The target was the bacterial CRISPR system Cms protein Csm2.

Target sequence: MNNINVQEKVEKYQNDKRYAVTTTQLRLLLSNAIIIKNKIQVETRKGDEISVKLANEIKYLLVKHIYQCGREPKVKNFDKEFHISEKIKEIGNSAKKFNDFYRYLEEIVAYMKYYESDK

Starting binder sequence: SKEELEKELIEKEEEQLEIQEKALEMLEKADENGDSDDADYDEMDALFDEYDKVEAEIKELEEKLAQ

All complexes described here were modelled, and every binding outcome is a prediction drawn from them rather than a measurement.

## Mutant 1: E21D, Y41F, E62D

The binder's E21 (helix 1), Y41 and E62 (helix 2) had no assignable contacts, since the starting design could not be placed reliably on Csm2. All told, the mutant was predicted to bind about the same. Its placement was equally uncertain, and the starting design remained the incumbent.

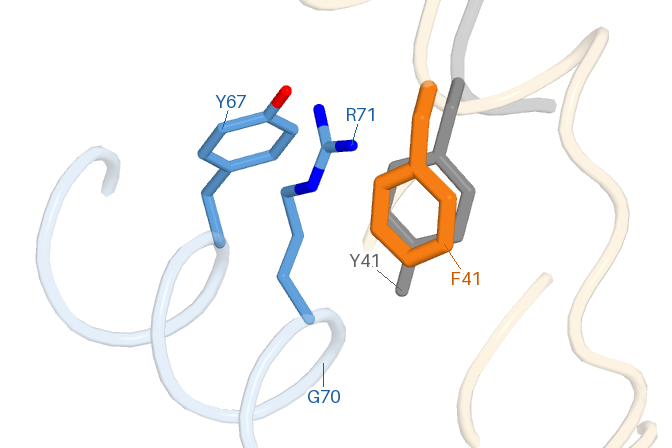
Y41F near target Y67, G70 and R71, with the old side chain gray, the new one orange and target residues blue. Dashes in these pictures mark polar contacts in a single prediction; the text goes by what most predictions agree on, which may be fewer bonds.

## Mutant 2: E13A, D45I, F48M

These mutations removed acids from both helices and an aromatic ring from helix 2, none with known partners. Put simply, they made the modelled binder stick less tightly. With neither complex well defined, contacts could not explain why.

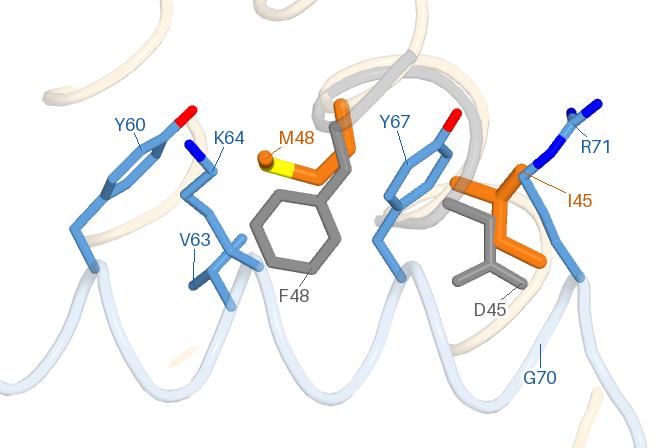
F48M and D45I near target Y60, V63, Y67 and R71.

## Mutant 3: S36F

S36, also without known partners, lay in the loop between the binder's helices. The mutant's predicted affinity rose, and it became the incumbent. A credible binding mode emerged, with F36 grazing target I66. The added hydrophobic surface may have helped settle the binder, although so light a contact was an incomplete explanation.

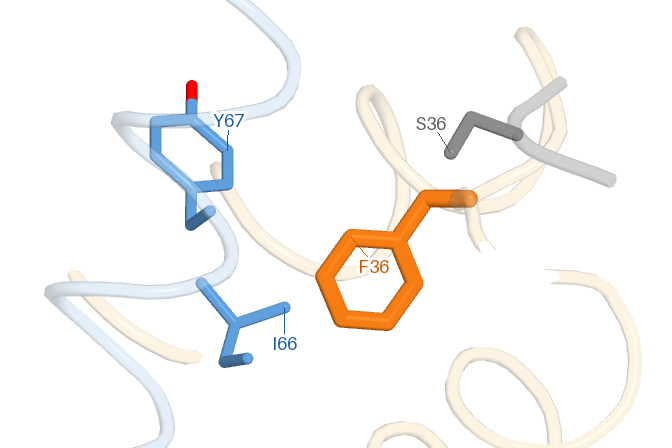
S36F near target I66 and Y67.

## Mutant 4: A23L, F48W

Binder A23 brushed target V63, while F48 nestled against target Y60, V63, K64 and Y67. Relative to the incumbent, predicted affinity was lower, and the binding mode became uncertain. Either enlarged side chain might have crowded the surface around target V63.

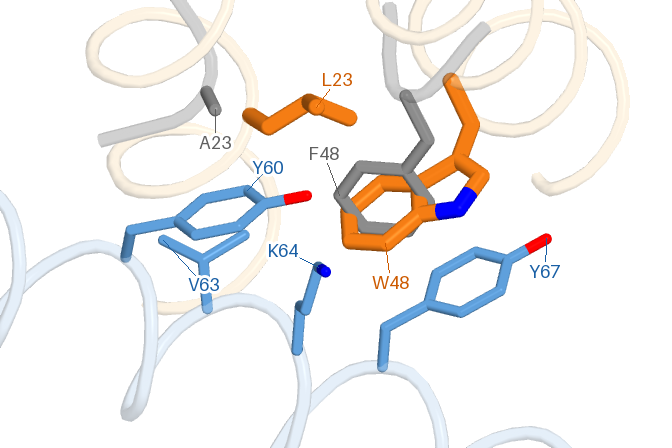
F48W and A23L near target Y60, V63, K64 and Y67.

## Mutant 5: L27K, D31A, F36M

Binder L27 rested on target L62, V63 and I66; D31 and F36 lightly touched target K89 and I66, respectively. All told, the mutant was predicted to bind more weakly, and it lacked a reliable placement. Lysine's charge probably suited that hydrophobic patch poorly, though losing the loop's ring could also have mattered.

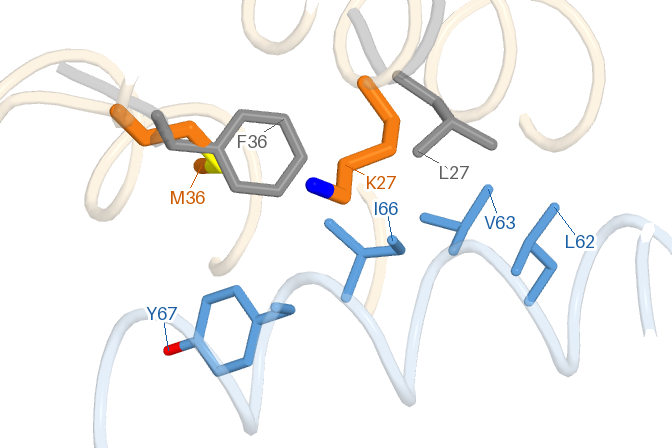
L27K and F36M near target L62, V63, I66 and Y67.

## Mutant 6: A23Y, Y41E, F48Y

Binder Y41 lay along target Y67, G70 and R71, while A23 and F48 both reached target V63. Put simply, the modelled mutant stuck far less tightly. No dependable complex formed. Added bulk at 23, lost aromatic packing at 41 and a buried hydroxyl at 48 were all plausible causes.

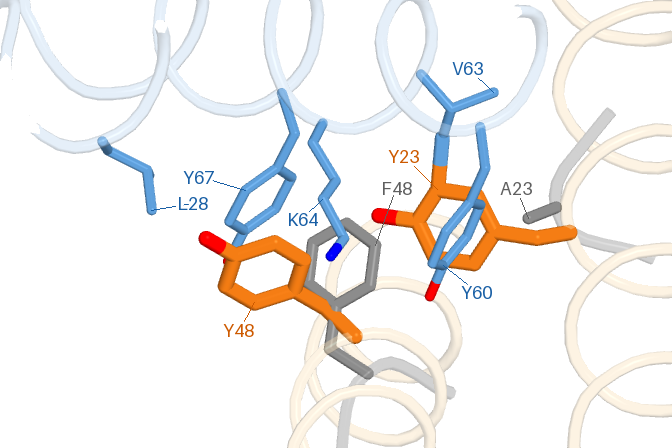
F48Y and A23Y near target Y60, V63, K64 and Y67.

## Mutant 7: A23L, M44Y, D45P

A23 skimmed target V63. On helix 2, M44 and D45 leaned on target Y67, with D45 also hydrogen-bonding to it and forming a salt bridge with target R71. Predicted affinity sank far below the incumbent's, leaving no trustworthy placement. Proline, which lacks a backbone NH, may have distorted the helix, but the two bulkier residues were also suspect.

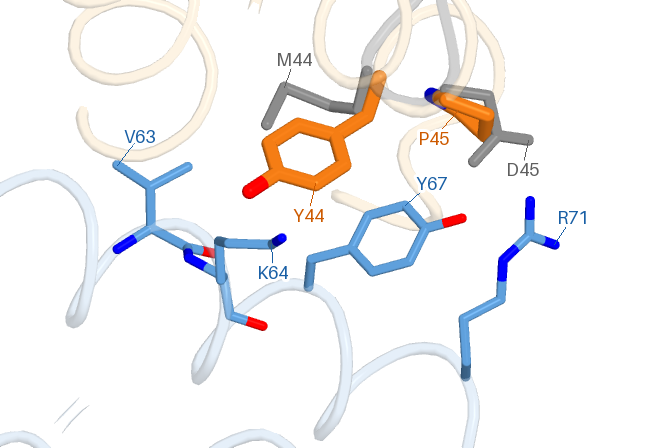
M44Y and D45P near target V63, K64, Y67 and R71.

## Mutant 8: L17S, F48V

Binder L17 only grazed target N56, whereas F48 spanned the target surface from Y60 to Y67. Predicted affinity was lower than the incumbent's, and the complex was poorly defined. Valine was probably too short to replace the ring, although L17S was not tested separately.

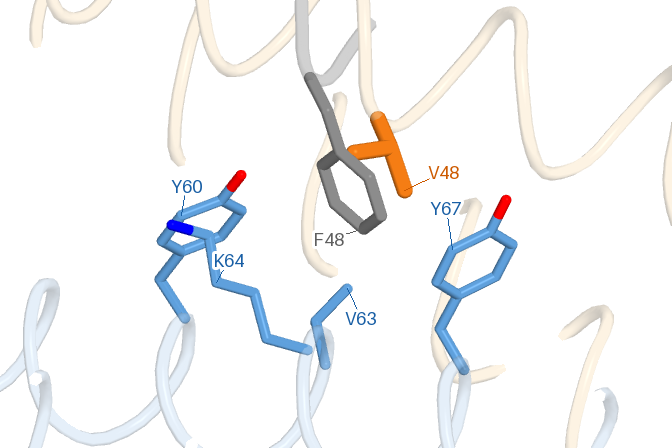
F48V near target Y60, V63, K64 and Y67.

## Mutant 9: D31K, Y41W

Binder D31 just reached target K89, and Y41 covered target Y67, G70 and R71. All told, the mutant was predicted to bind far more strongly, and it became the incumbent. W41 kept the same partners, while K31 brushed target D79. Binder E28 gained a salt bridge to target K89, and Q20 and D35 settled against target K59 and K76, although D45 lost its bridge to target R71. The broader indole may have better covered the space left by glycine, and D31K may have improved local electrostatics; their contributions could not be separated.

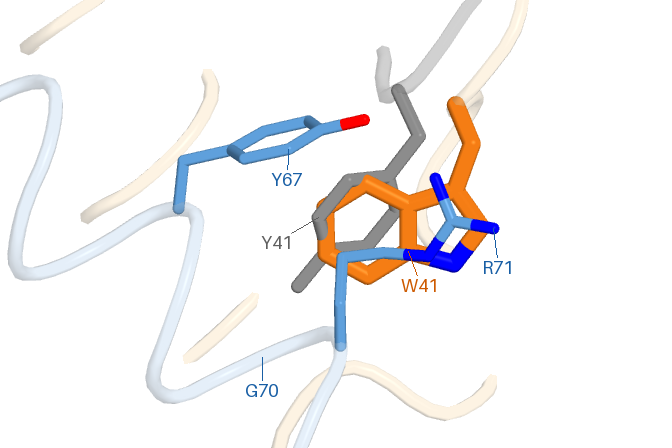
Y41W near target Y67, G70 and R71.

## Mutant 10: Y51M

Y51, on helix 2, rested against target Y60. Put simply, Y51M made the modelled binder stick far less tightly. Methionine still reached Y60, and binder D45 regained target R71, but Q20 lost its hydrogen bond to the target's N56 backbone and its packing on K59. The rigid ring apparently supported neighbouring contacts as well as its own.

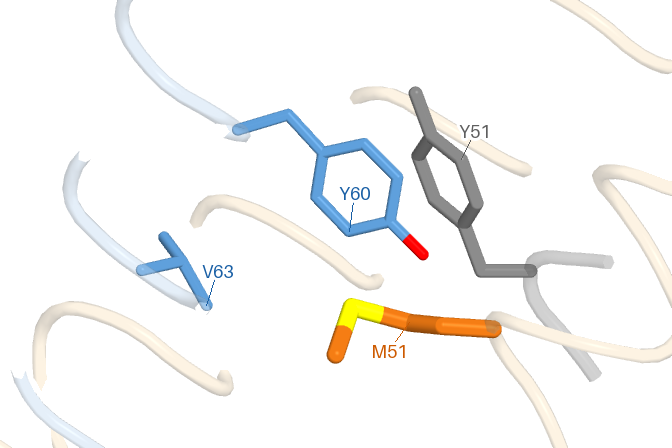
Y51M near target Y60 and V63.

## Mutant 11: Q20N, E28Q, M44L

Binder Q20 hydrogen-bonded to the target's N56 backbone and lay against its K59 and Y60. E28 paired with target K89, and M44 sat on target Y67. Predicted affinity rose, making this mutant the incumbent. N20 and L44 retained their partners, while Q28 only brushed K89. Binder E13 engaged target K53 and N56, and L24 reached target L62, although other contacts faded, including binder E62's salt bridge to target K53. Shorter side chains at 20 and 44 perhaps allowed a closer fit.

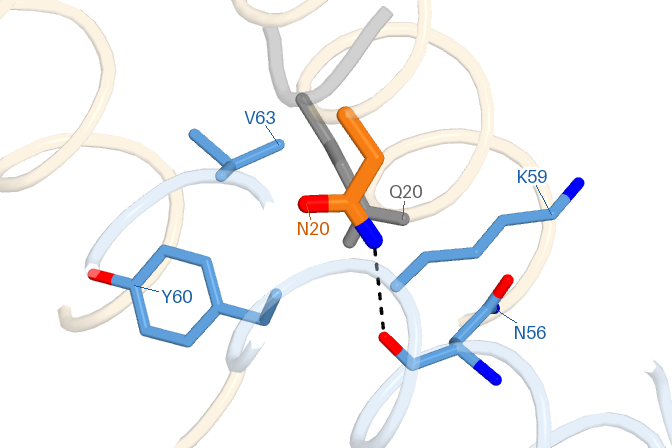
Q20N near target N56, K59, Y60 and V63.

## Mutant 12: L17A, W41E, F48Y

Binder L17 skimmed target N56 and K59, while W41 and F48 both pressed on target Y67. Compared with the incumbent, predicted affinity was far lower. E41 formed a salt bridge with target R71, but neither it nor Y48 packed against Y67, and binder F36 shifted there from target I66 and G70. An exposed ion pair seemed poor compensation for lost aromatic packing.

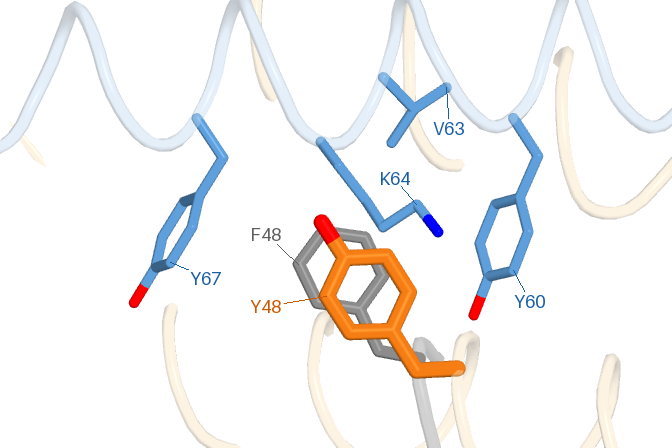
F48Y near target Y60, V63, K64 and Y67.

## Mutant 13: A23F, D52F, I58Y

Binder A23 sat on target V63, D52 hydrogen-bonded to target Y60, and I58 lay against target K53. All told, the mutant was predicted to bind far more weakly. It adopted a different orientation, with F23 on target V63 and I66, F52 on target S85, E86 and K89, and Y58 near target K80. The original interface probably could not accommodate all the added rings.

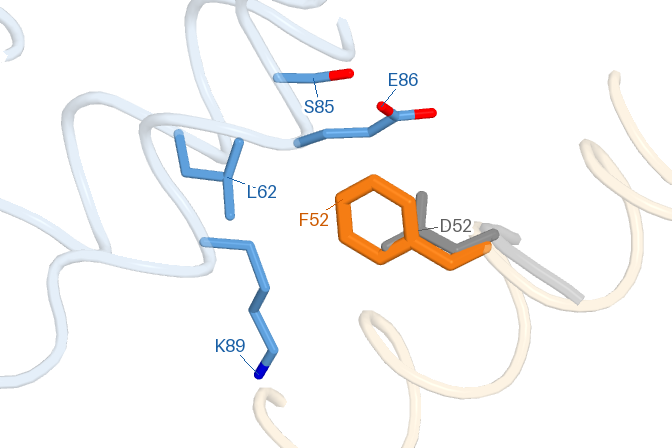
D52F near target L62, S85, E86 and K89.

## Mutant 14: E13D

Binder E13 leaned on target K53 and made a backbone hydrogen bond with target N56. Put simply, E13D left the modelled binder sticking much as before, and the incumbent stood. Aspartate preserved both contacts, suggesting that the acid's length mattered little.

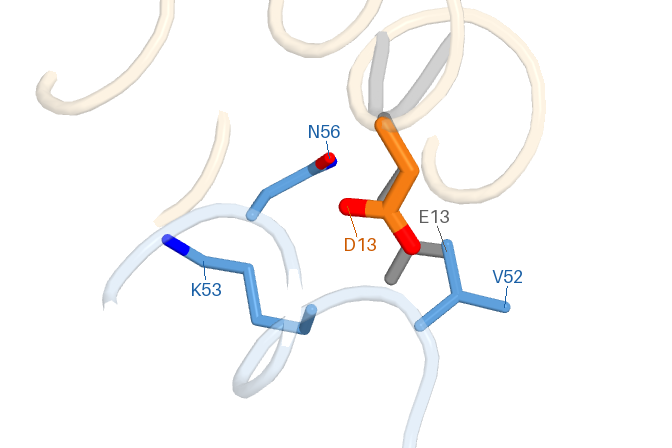
E13D near target V52, K53 and N56.

## Mutant 15: Q16V, N20D

Binder Q16 grazed target K53 and N56, while N20 hydrogen-bonded to the latter's backbone. Predicted affinity sank far below the incumbent's. V16 made no stable contact, and binder E13 disengaged. D20 still lay against target K59 and Y60 but lost the hydrogen bond, plausibly because a carboxylate, unlike an amide, cannot donate one to a backbone carbonyl. Q16V may have contributed.

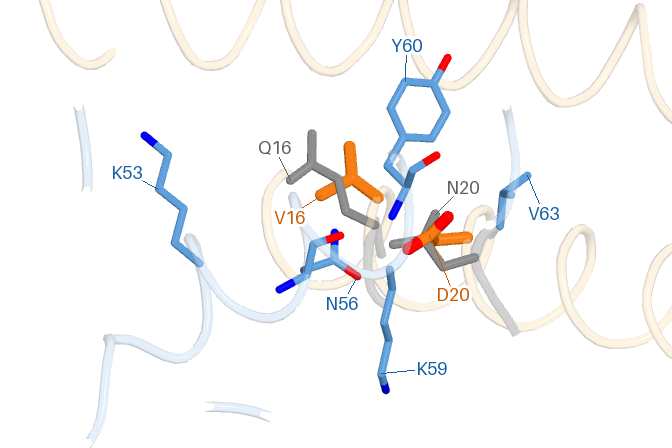
N20D and Q16V near target K53, N56, K59 and Y60.

## Mutant 16: Y51M

This mutation was repeated in the newer incumbent, where Y51 still rested on target Y60. Predicted affinity was again lower, though less severely. M51 left Y60 and merely brushed target V63 and K64, while binder E13 and N20 lost their hydrogen bonds to target N56. In both backgrounds, the ring thus appeared to help hold helix 1 in position.

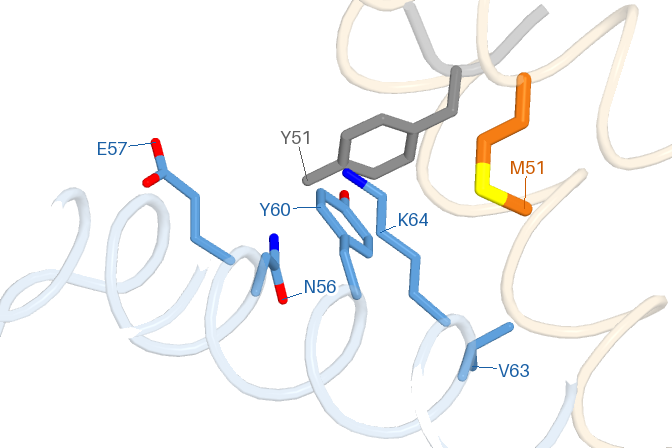
Y51M near target N56, Y60, V63 and K64.

## Mutant 17: L24E

Binder L24 lay against target L62 and V63. All told, the mutant was predicted to bind about as well as the incumbent, which was retained. E24 turned to form a salt bridge with target K59, and binder F48 gained a backbone hydrogen bond with target Y60. These polar contacts may have offset the lost packing.

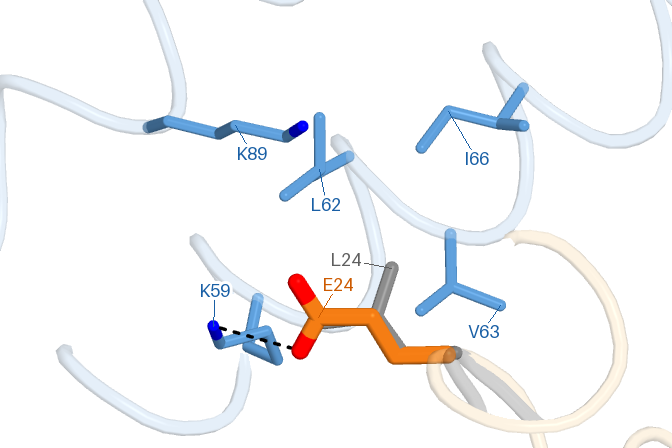
L24E near target K59, L62 and V63.

## Mutant 18: L27P, W41M, E55Q

Binder L27 covered target V63, I66 and Y67, and W41 covered target Y67, G70 and R71. E55 paired with target K53, close to the like-charged target E57. Put simply, the modelled mutant stuck far less tightly, and its placement became uncertain. Proline probably disrupted helix 1, though the lost indole and charge could have shared responsibility.

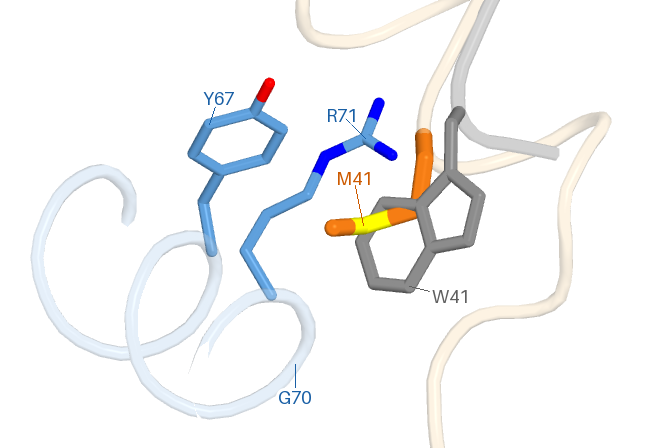
W41M near target Y67, G70 and R71.

## Mutant 19: L17D, L24I

Binder L17 lightly touched target N56 and K59, and L24 met target L62 and V63. Predicted affinity stayed about level, so the incumbent was kept. D17 formed a salt bridge with K59, while I24 retained only V63. Both positions seemed peripheral enough to trade one contact for another.

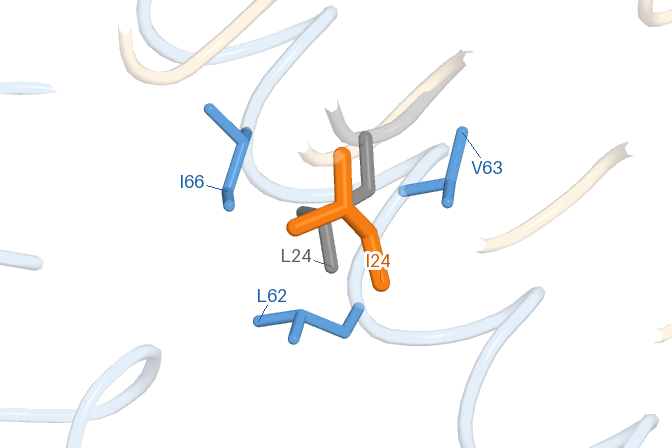
L24I near target L62, V63 and I66.

## The final design and the preferences of Csm2

Mutant 11 was the best overall, carrying Q20N, E28Q, D31K, S36F, Y41W and M44L. It had a well-defined modelled interface and was predicted to bind far more strongly than the starting design.

Final binder sequence: SKEELEKELIEKEEEQLEINEKALEMLQKAKENGDFDDADWDELDALFDEYDKVEAEIKELEEKLAQ

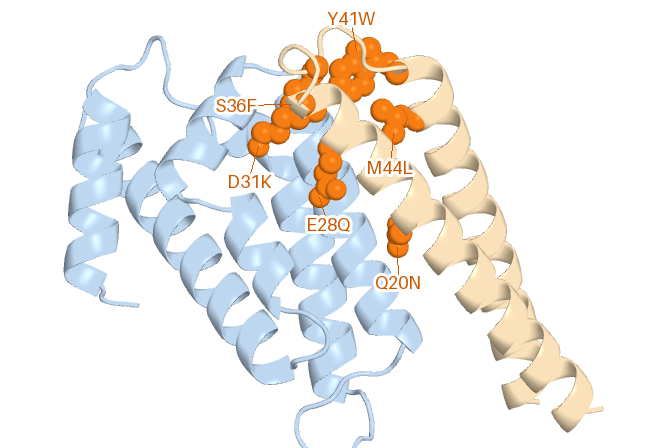
The final complex, with the target pale blue, the binder pale orange and mutated side chains as orange spheres.

The predictions favored hydrophobic coverage of the target helix bearing Y60, V63, I66, Y67 and G70. On the binder, this meant aromatics at F36, W41, F48 and Y51, leucines at 27 and 44, and a small residue at 23. Only positions 36 and 51 among these were tested singly, so the other preferences were less certain.

Around this core, the models favored an amide at binder position 20 for the target's N56 backbone, and the final design placed acids at 35, 45, 52 and 55 against target K76, Y67, Y60 and K53, respectively. Binder positions 13, 17 and 24 tolerated some variation. The predictions argued against helical prolines, bulk at 23, charge at 27 or 41, and replacing F48 or Y51.